The target is nucleoside triphosphate pyrophosphatase from Actinomycetes; the sequence shown may be only one domain of it.

Target sequence: MTRIVLASASRGRREVLRQAGIDPEIRVADVDEEALAASHEEVLDPLPPLARAEATTCLLATAKARTVAAHLGPVETPTLIIGADSLLLLGEELQGKPHTAERARERWLAQRGATAHLVTGHALILIGNERGDERSAAATTELRFADLSDDEIDAYVATGEPLEVAGAFTLDGLGAPYVTHLVGDYHNVIGLSLALTRRLAADMGVFWPSLWPQPAK

Starting binder, a minibinder of 89 residues: RVELVLLPLVLDGELMFMLMVDIDGERHVYSVPKDFDDPKEFKDEILRYLFDDDDDDDDEELKEEFKEEFEEFEEEFERRREEFERRRR

Every structure described here is computed rather than measured, and so is every outcome: when binding is said to rise or fall, that is a model's forecast, not something seen in an experiment.

## K34T

Does K34T, in a loop of the binder, reduce its affinity for the target? No, the predicted affinity stays about where it was, and the working design keeps its lysine. Lys34 only brushes the target's Arg66, and Thr34 makes no steady contact with the target at all. Two positive side chains have little reason to attract each other, so it is plausible that losing this one costs nothing noticeable.

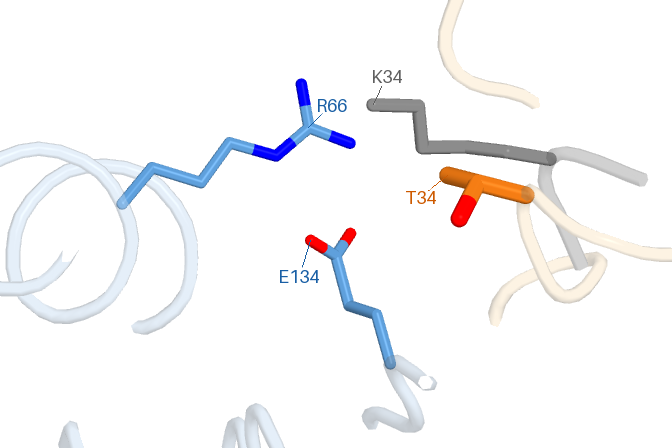
K34T in close-up, with the old side chain in gray, the new one in orange, and the target's Arg66 and Glu134 in blue. Dashes in these pictures mark polar contacts in a single prediction; the text counts only contacts that most of the models share.

## L11D

Now move to the first strand of the binder. After the L11D mutation, does binding to the target go down? Yes, it is predicted to go down, and by a large margin, so the working design keeps Leu11. That leucine rests against the target's Leu36, Thr62, Ala63 and the side chain of Arg66. With Asp11 the model no longer finds a placement it can trust, so there are no new contacts to compare. The likely reason is that a charged carboxylate is costly to bury where a greasy side chain used to sit.

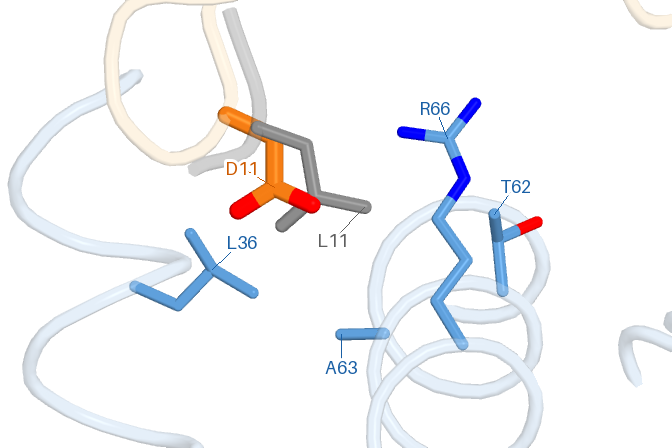
L11D in close-up, with the target's Leu36, Thr62, Ala63 and Arg66.

## L11I

If L11I goes into the binder instead, is the complex with the target more or less stable? More stable, by a plain margin in the prediction, and the working design now carries Ile11. The new side chain touches the target's Leu59, Thr62 and Ala63, whereas Leu11 reached Leu36, Thr62, Ala63 and Arg66. Isoleucine is as hydrophobic as leucine and equally large, but branched closer to the backbone, so the surface stays greasy while the neighbors shift. The contact list is no longer than before, so it does not itself explain the gain.

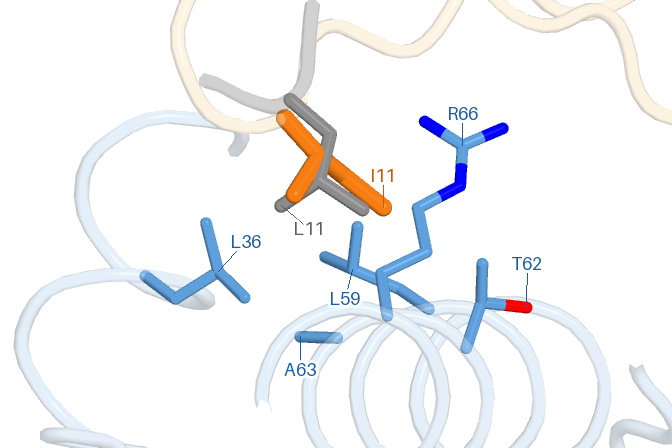
L11I in close-up, with the target's Leu36, Leu59, Thr62, Ala63 and Arg66.

## I11M/V29P/Y49Q

Three mutations arrive together: I11M on strand 1, V29P on strand 3 and Y49Q on helix 1. Do they reduce the binder's affinity for the target? Yes, the predicted loss is large, and the working design is unchanged. Before the change, Ile11 sits on the target's Leu59, Thr62 and Ala63; Val29 touches Glu54 and pairs backbone to backbone with Ala138; Tyr49 lies against Arg199. Afterwards the model offers no placement worth reading. Proline is a reasonable suspect, since it lacks the backbone N–H that strands commonly use for pairing, but this variant cannot separate its effect from the other two.

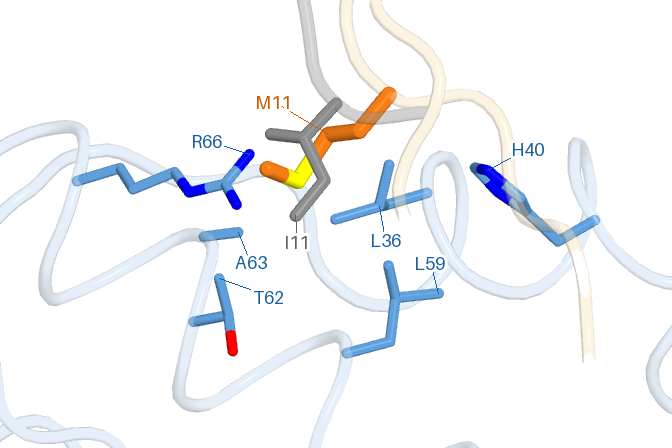
I11M in close-up, with the target's Leu36, His40, Leu59, Thr62, Ala63 and Arg66.

## L9F/M20K/V29T

Here is another trio: L9F on strand 1, M20K on strand 2 and V29T on strand 3. With all three in place, does binding to the target go down? No, it is predicted to stay level, so they are not carried forward. Phe9 keeps Leu9's contacts with the target's His40 and Leu59 and adds Val43 and Leu44. Lys20 gives up Leu47, keeps Ala51 and forms a salt bridge with Glu54, as opposite charges can. Thr29, however, loses Val29's backbone pairing with Ala138 and touches its surroundings only lightly. Gains and losses may cancel, though the trio hides what each mutation does alone.

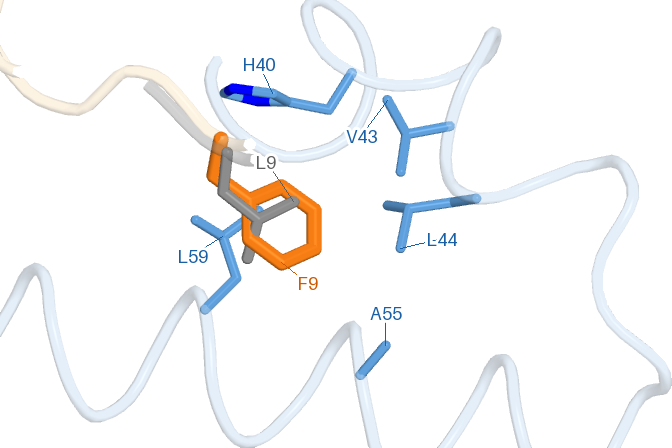
L9F in close-up, with the target's His40, Val43, Leu44, Ala55 and Leu59.

## L9Q

If L9Q alone goes into the binder, is the complex with the target more or less stable? Far less stable, according to the prediction, and Leu9 stays in the working design. Leu9 nestles against the target's His40 and Leu59. Once glutamine replaces it, the modelled complex loses any dependable arrangement. Glutamine is similar in size to leucine but polar, so the probable problem is an amide placed where the target offers mostly hydrophobic surface.

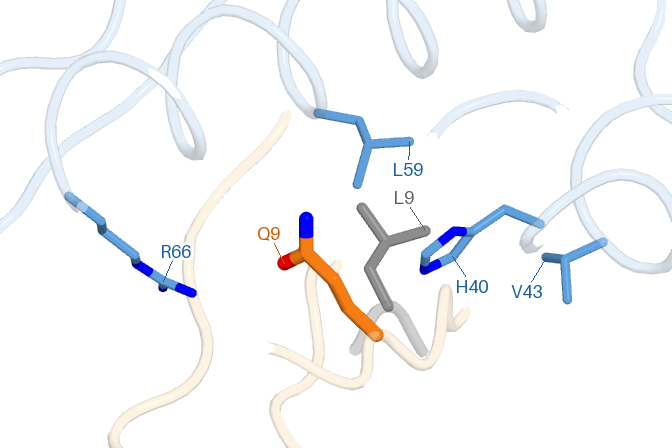
L9Q in close-up, with the target's His40, Val43, Leu59 and Arg66.

## L9T/V10S/R48K

What about L9T and V10S, side by side on strand 1, with R48K on helix 1: do they reduce the binder's affinity for the target? Yes, the computed drop is large, and none of them is kept. Leu9 had touched the target's His40 and Leu59, the backbone of Val10 had bonded to His40, and Arg48 had formed a salt bridge with Asp203. The new arrangement is too uncertain to interpret. Threonine is smaller and more polar than leucine, which may weaken the greasy contact at position 9, but the blame cannot be assigned within the trio.

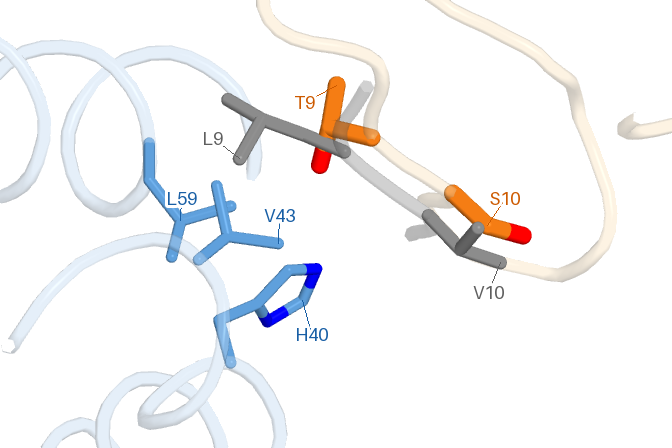
L9T and V10S, with the variant laid onto the earlier design's pose, near the target's His40, Val43 and Leu59.

## V10E

Take position 10 by itself. After the V10E mutation, does binding to the target go down? No, it goes up instead, by a plain margin in the prediction, and Glu10 joins Ile11 in the working design. The backbone of residue 10 bonds to the target's His40 before and after, so that link does not depend on the side chain. The glutamate side chain has no listed contact of its own. Elsewhere, Leu9 now reaches Val43, Met16 reaches Cys58 and the backbone of Leu15 bonds to Arg66, while Arg27 loses Ala51. Why glutamate brings this about is not evident from the contacts.

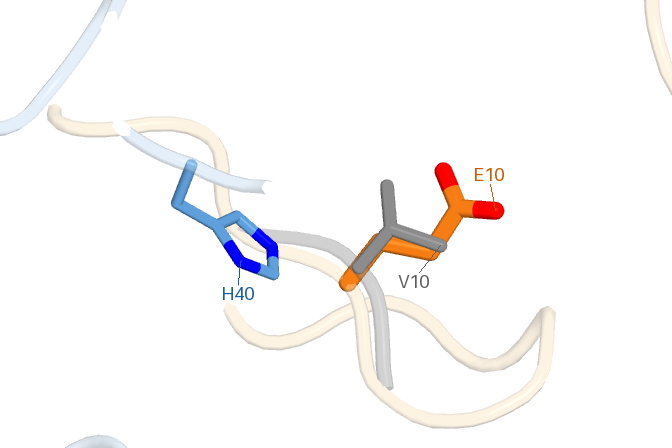
V10E in close-up, with the target's His40.

## E10D/E45H/R48F

Next come E10D on strand 1 with E45H and R48F on helix 1. Is the complex with the target more or less stable? Less stable, by a plain margin in the prediction, so the working design keeps all three of its residues. Asp10 preserves the backbone bond to the target's His40. Glu45, though, had a salt bridge with Arg135, and His45 has only a faint contact with Asp203. Arg48 had sat near the like-charged Arg199; Phe48 finds no steady partner. Losing the negative charge opposite Arg135 may contribute, but the three mutations are not tested apart.

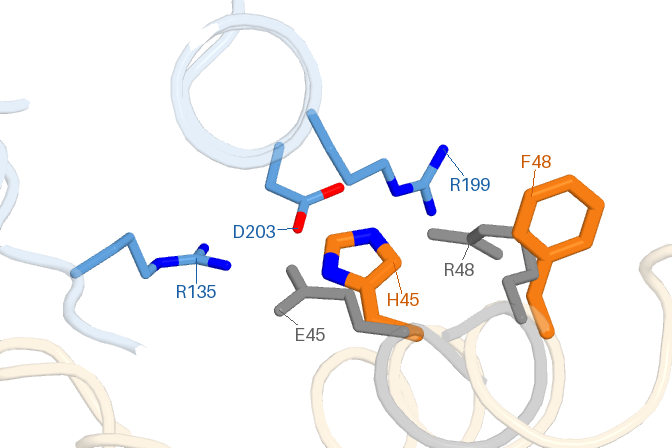
E45H and R48F in close-up, with the target's Arg135, Arg199 and Asp203.

## Y49D

Does Y49D, on helix 1, reduce the binder's affinity for the target? No, the model leaves it about level, and Tyr49 remains in the working design. This is surprising on paper, because Tyr49 lies on the target's Arg199 and hydrogen-bonds to Asp203, while Asp49 has no steady contact. Binder Lys34 does gain a contact with Glu134, but Ser31 loses its backbone pairing with Ser136. The contacts do not explain the even result; they suggest only that tyrosine's visible contacts contribute little to the prediction.

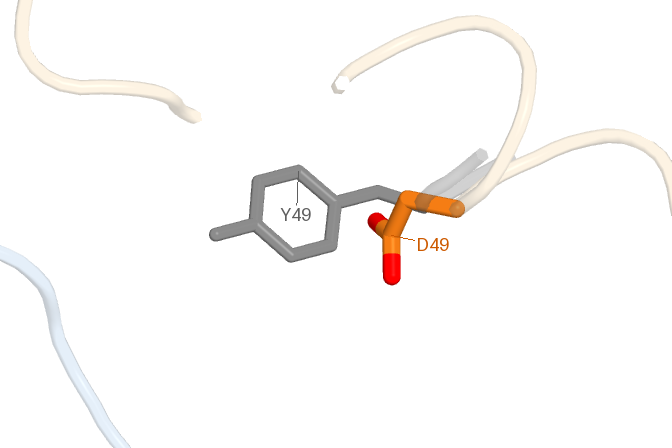
Y49D in close-up, with the old binder laid onto the new pose and no target residue close enough to be drawn.

## S31W

A small residue on strand 3 becomes a very large one: after S31W, does binding to the target go down? No, it is expected to stay level, and Ser31 is retained. Ser31 pairs backbone to backbone with the target's Ser136, its side chain also bonds to the backbone there, and it touches Arg135. Trp31 hydrogen-bonds to Thr62 and Ser136 and lies against both. The larger aromatic surface may make up for the lost backbone pairing, giving a different contact pattern of similar predicted worth.

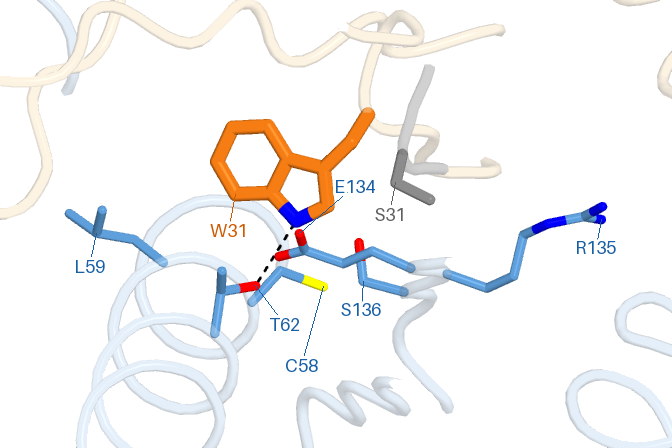
S31W in close-up, with the target's Cys58, Leu59, Thr62, Glu134, Arg135 and Ser136.

## L9F/Y49W

If L9F and Y49W go into the binder together, is the complex with the target more or less stable? More stable, by a plain margin in the prediction, and both are carried forward. Phe9 keeps the target's His40, Val43 and Leu59 and adds Leu44. Trp49 gives up tyrosine's hydrogen bond to Asp203 but touches Ala137 and Leu196 as well as Arg199. Broader aromatic surface at both sites is a sensible explanation, though nothing here shows which mutation matters more.

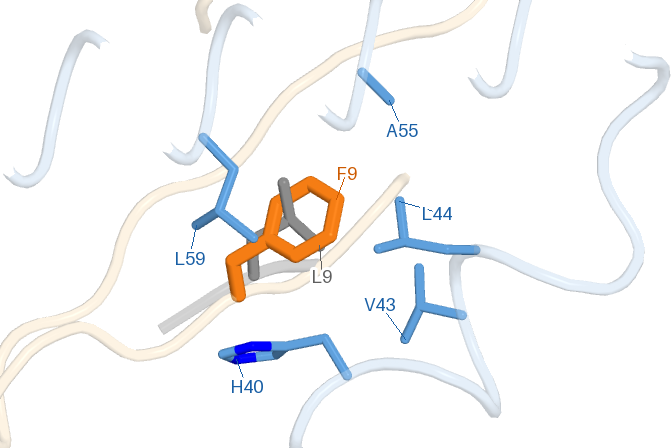
L9F in close-up, with the target's His40, Val43, Leu44, Ala55 and Leu59.

## D38K

Does D38K, a charge reversal in a loop, reduce the binder's affinity for the target? No, the predicted affinity is about the same, and Asp38 stays. Neither aspartate nor lysine has a steady contact with the target. Val29 gains a backbone bond to Glu54, with no visible benefit to the outcome. A side chain this far from the partner probably has little direct say.

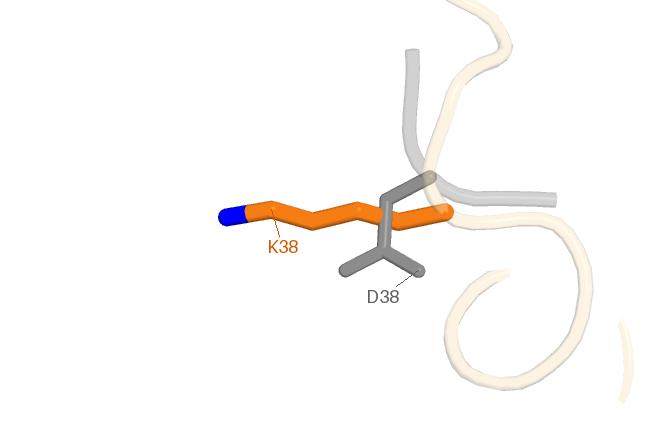
D38K in close-up, with no target residue close enough to be drawn.

## F9L/M16L/M18L

Now three leucines come in at once: F9L on strand 1, with M16L and M18L on strand 2. Does binding to the target go down? No, it is predicted to go up, by a plain margin, and all three enter the working design. Leu9 gives up the target's Leu44 but holds His40, Val43 and Leu59. Leu16 keeps only Thr62, where Met16 also met Cys58 and Leu59; Leu18 keeps Cys58 and adds Ala55. Nearby, Met20 reaches Ala51 and Ala55, and Arg27 forms a salt bridge with Glu54. Leucine is less flexible than methionine, which may help, but the shares of the three remain unknown.

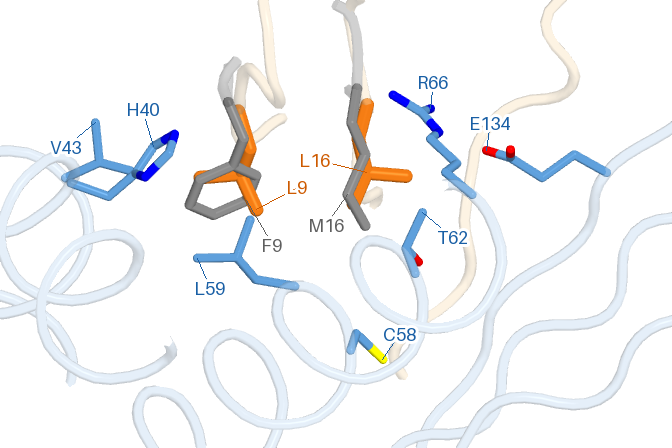
F9L and M16L in close-up, with the target's His40, Val43, Cys58, Leu59, Thr62, Arg66 and Glu134.

## L15V

With L15V on strand 2, is the complex with the target more or less stable? About equally stable, the model predicts, so Leu15 stays. The backbone of residue 15 bonds to the target's Arg66 either way. Since the listed link belongs to the backbone, trimming one hydrophobic side chain to another plausibly changes little.

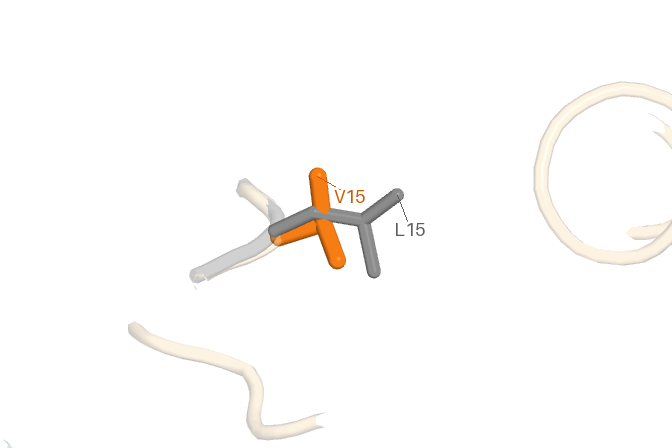
L15V in close-up, with no target residue close enough to be drawn.

## E14D/L15V

Does adding E14D to L15V reduce the binder's affinity for the target? No, the pair is predicted to leave it as it is, and neither mutation is adopted. Both backbone bonds to the target's Arg66 persist, and Asp14 adds a salt bridge to that same arginine. The extra charge pairing brings no predicted gain, and the contacts do not say why.

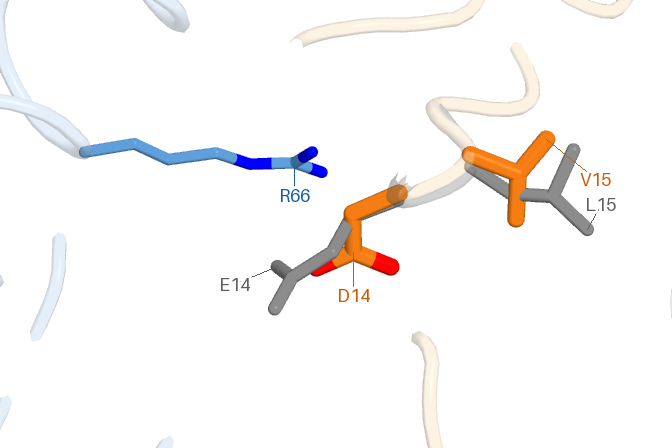
E14D and L15V in close-up, with the target's Arg66.

The best design overall is therefore the one carrying V10E, L11I, M16L, M18L and Y49W, with leucine back at position 9. It is predicted to bind far better than the starting binder.

Final binder: RVELVLLPLEIDGELLFLLMVDIDGERHVYSVPKDFDDPKEFKDEILRWLFDDDDDDDDEELKEEFKEEFEEFEEEFERRREEFERRRR

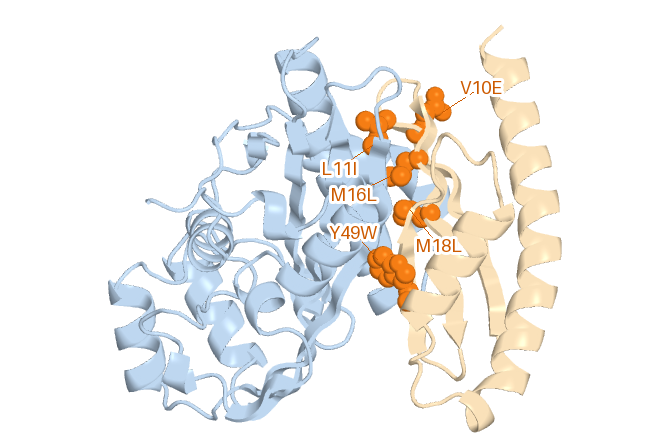
The whole final complex, with the target in pale blue, the binder in pale orange, and the side chains that differ from the start as orange spheres.

## What this target wants from a binder

The predictions favor a greasy center. Position 9 should carry leucine or phenylalanine against the target's His40, Val43 and Leu59; glutamine fails there alone, and threonine fails in company. Position 11 favors isoleucine over leucine beside Leu59, Thr62 and Ala63, and aspartate is to be avoided. Leucines at 16 and 18 suit the neighboring Thr62, Ala55 and Cys58, although their benefit is seen only together with F9L.

Around that center, polar links have their place. Glutamate is favored at 10, while the backbone there holds His40. Keeping Glu45 opposite Arg135 looks prudent, as does keeping proline out of position 29, but both cautions come from combined mutations. Position 49 tolerates aspartate, and tryptophan appears there in a better pair, so broad aromatic surface is a reasonable choice rather than a proven need. Position 31 accepts serine or tryptophan equally.

Positions 15, 34 and 38 offer little leverage in the changes tried. The predictions reward a well-matched hydrophobic side chain at the center more reliably than an additional charge at the edge.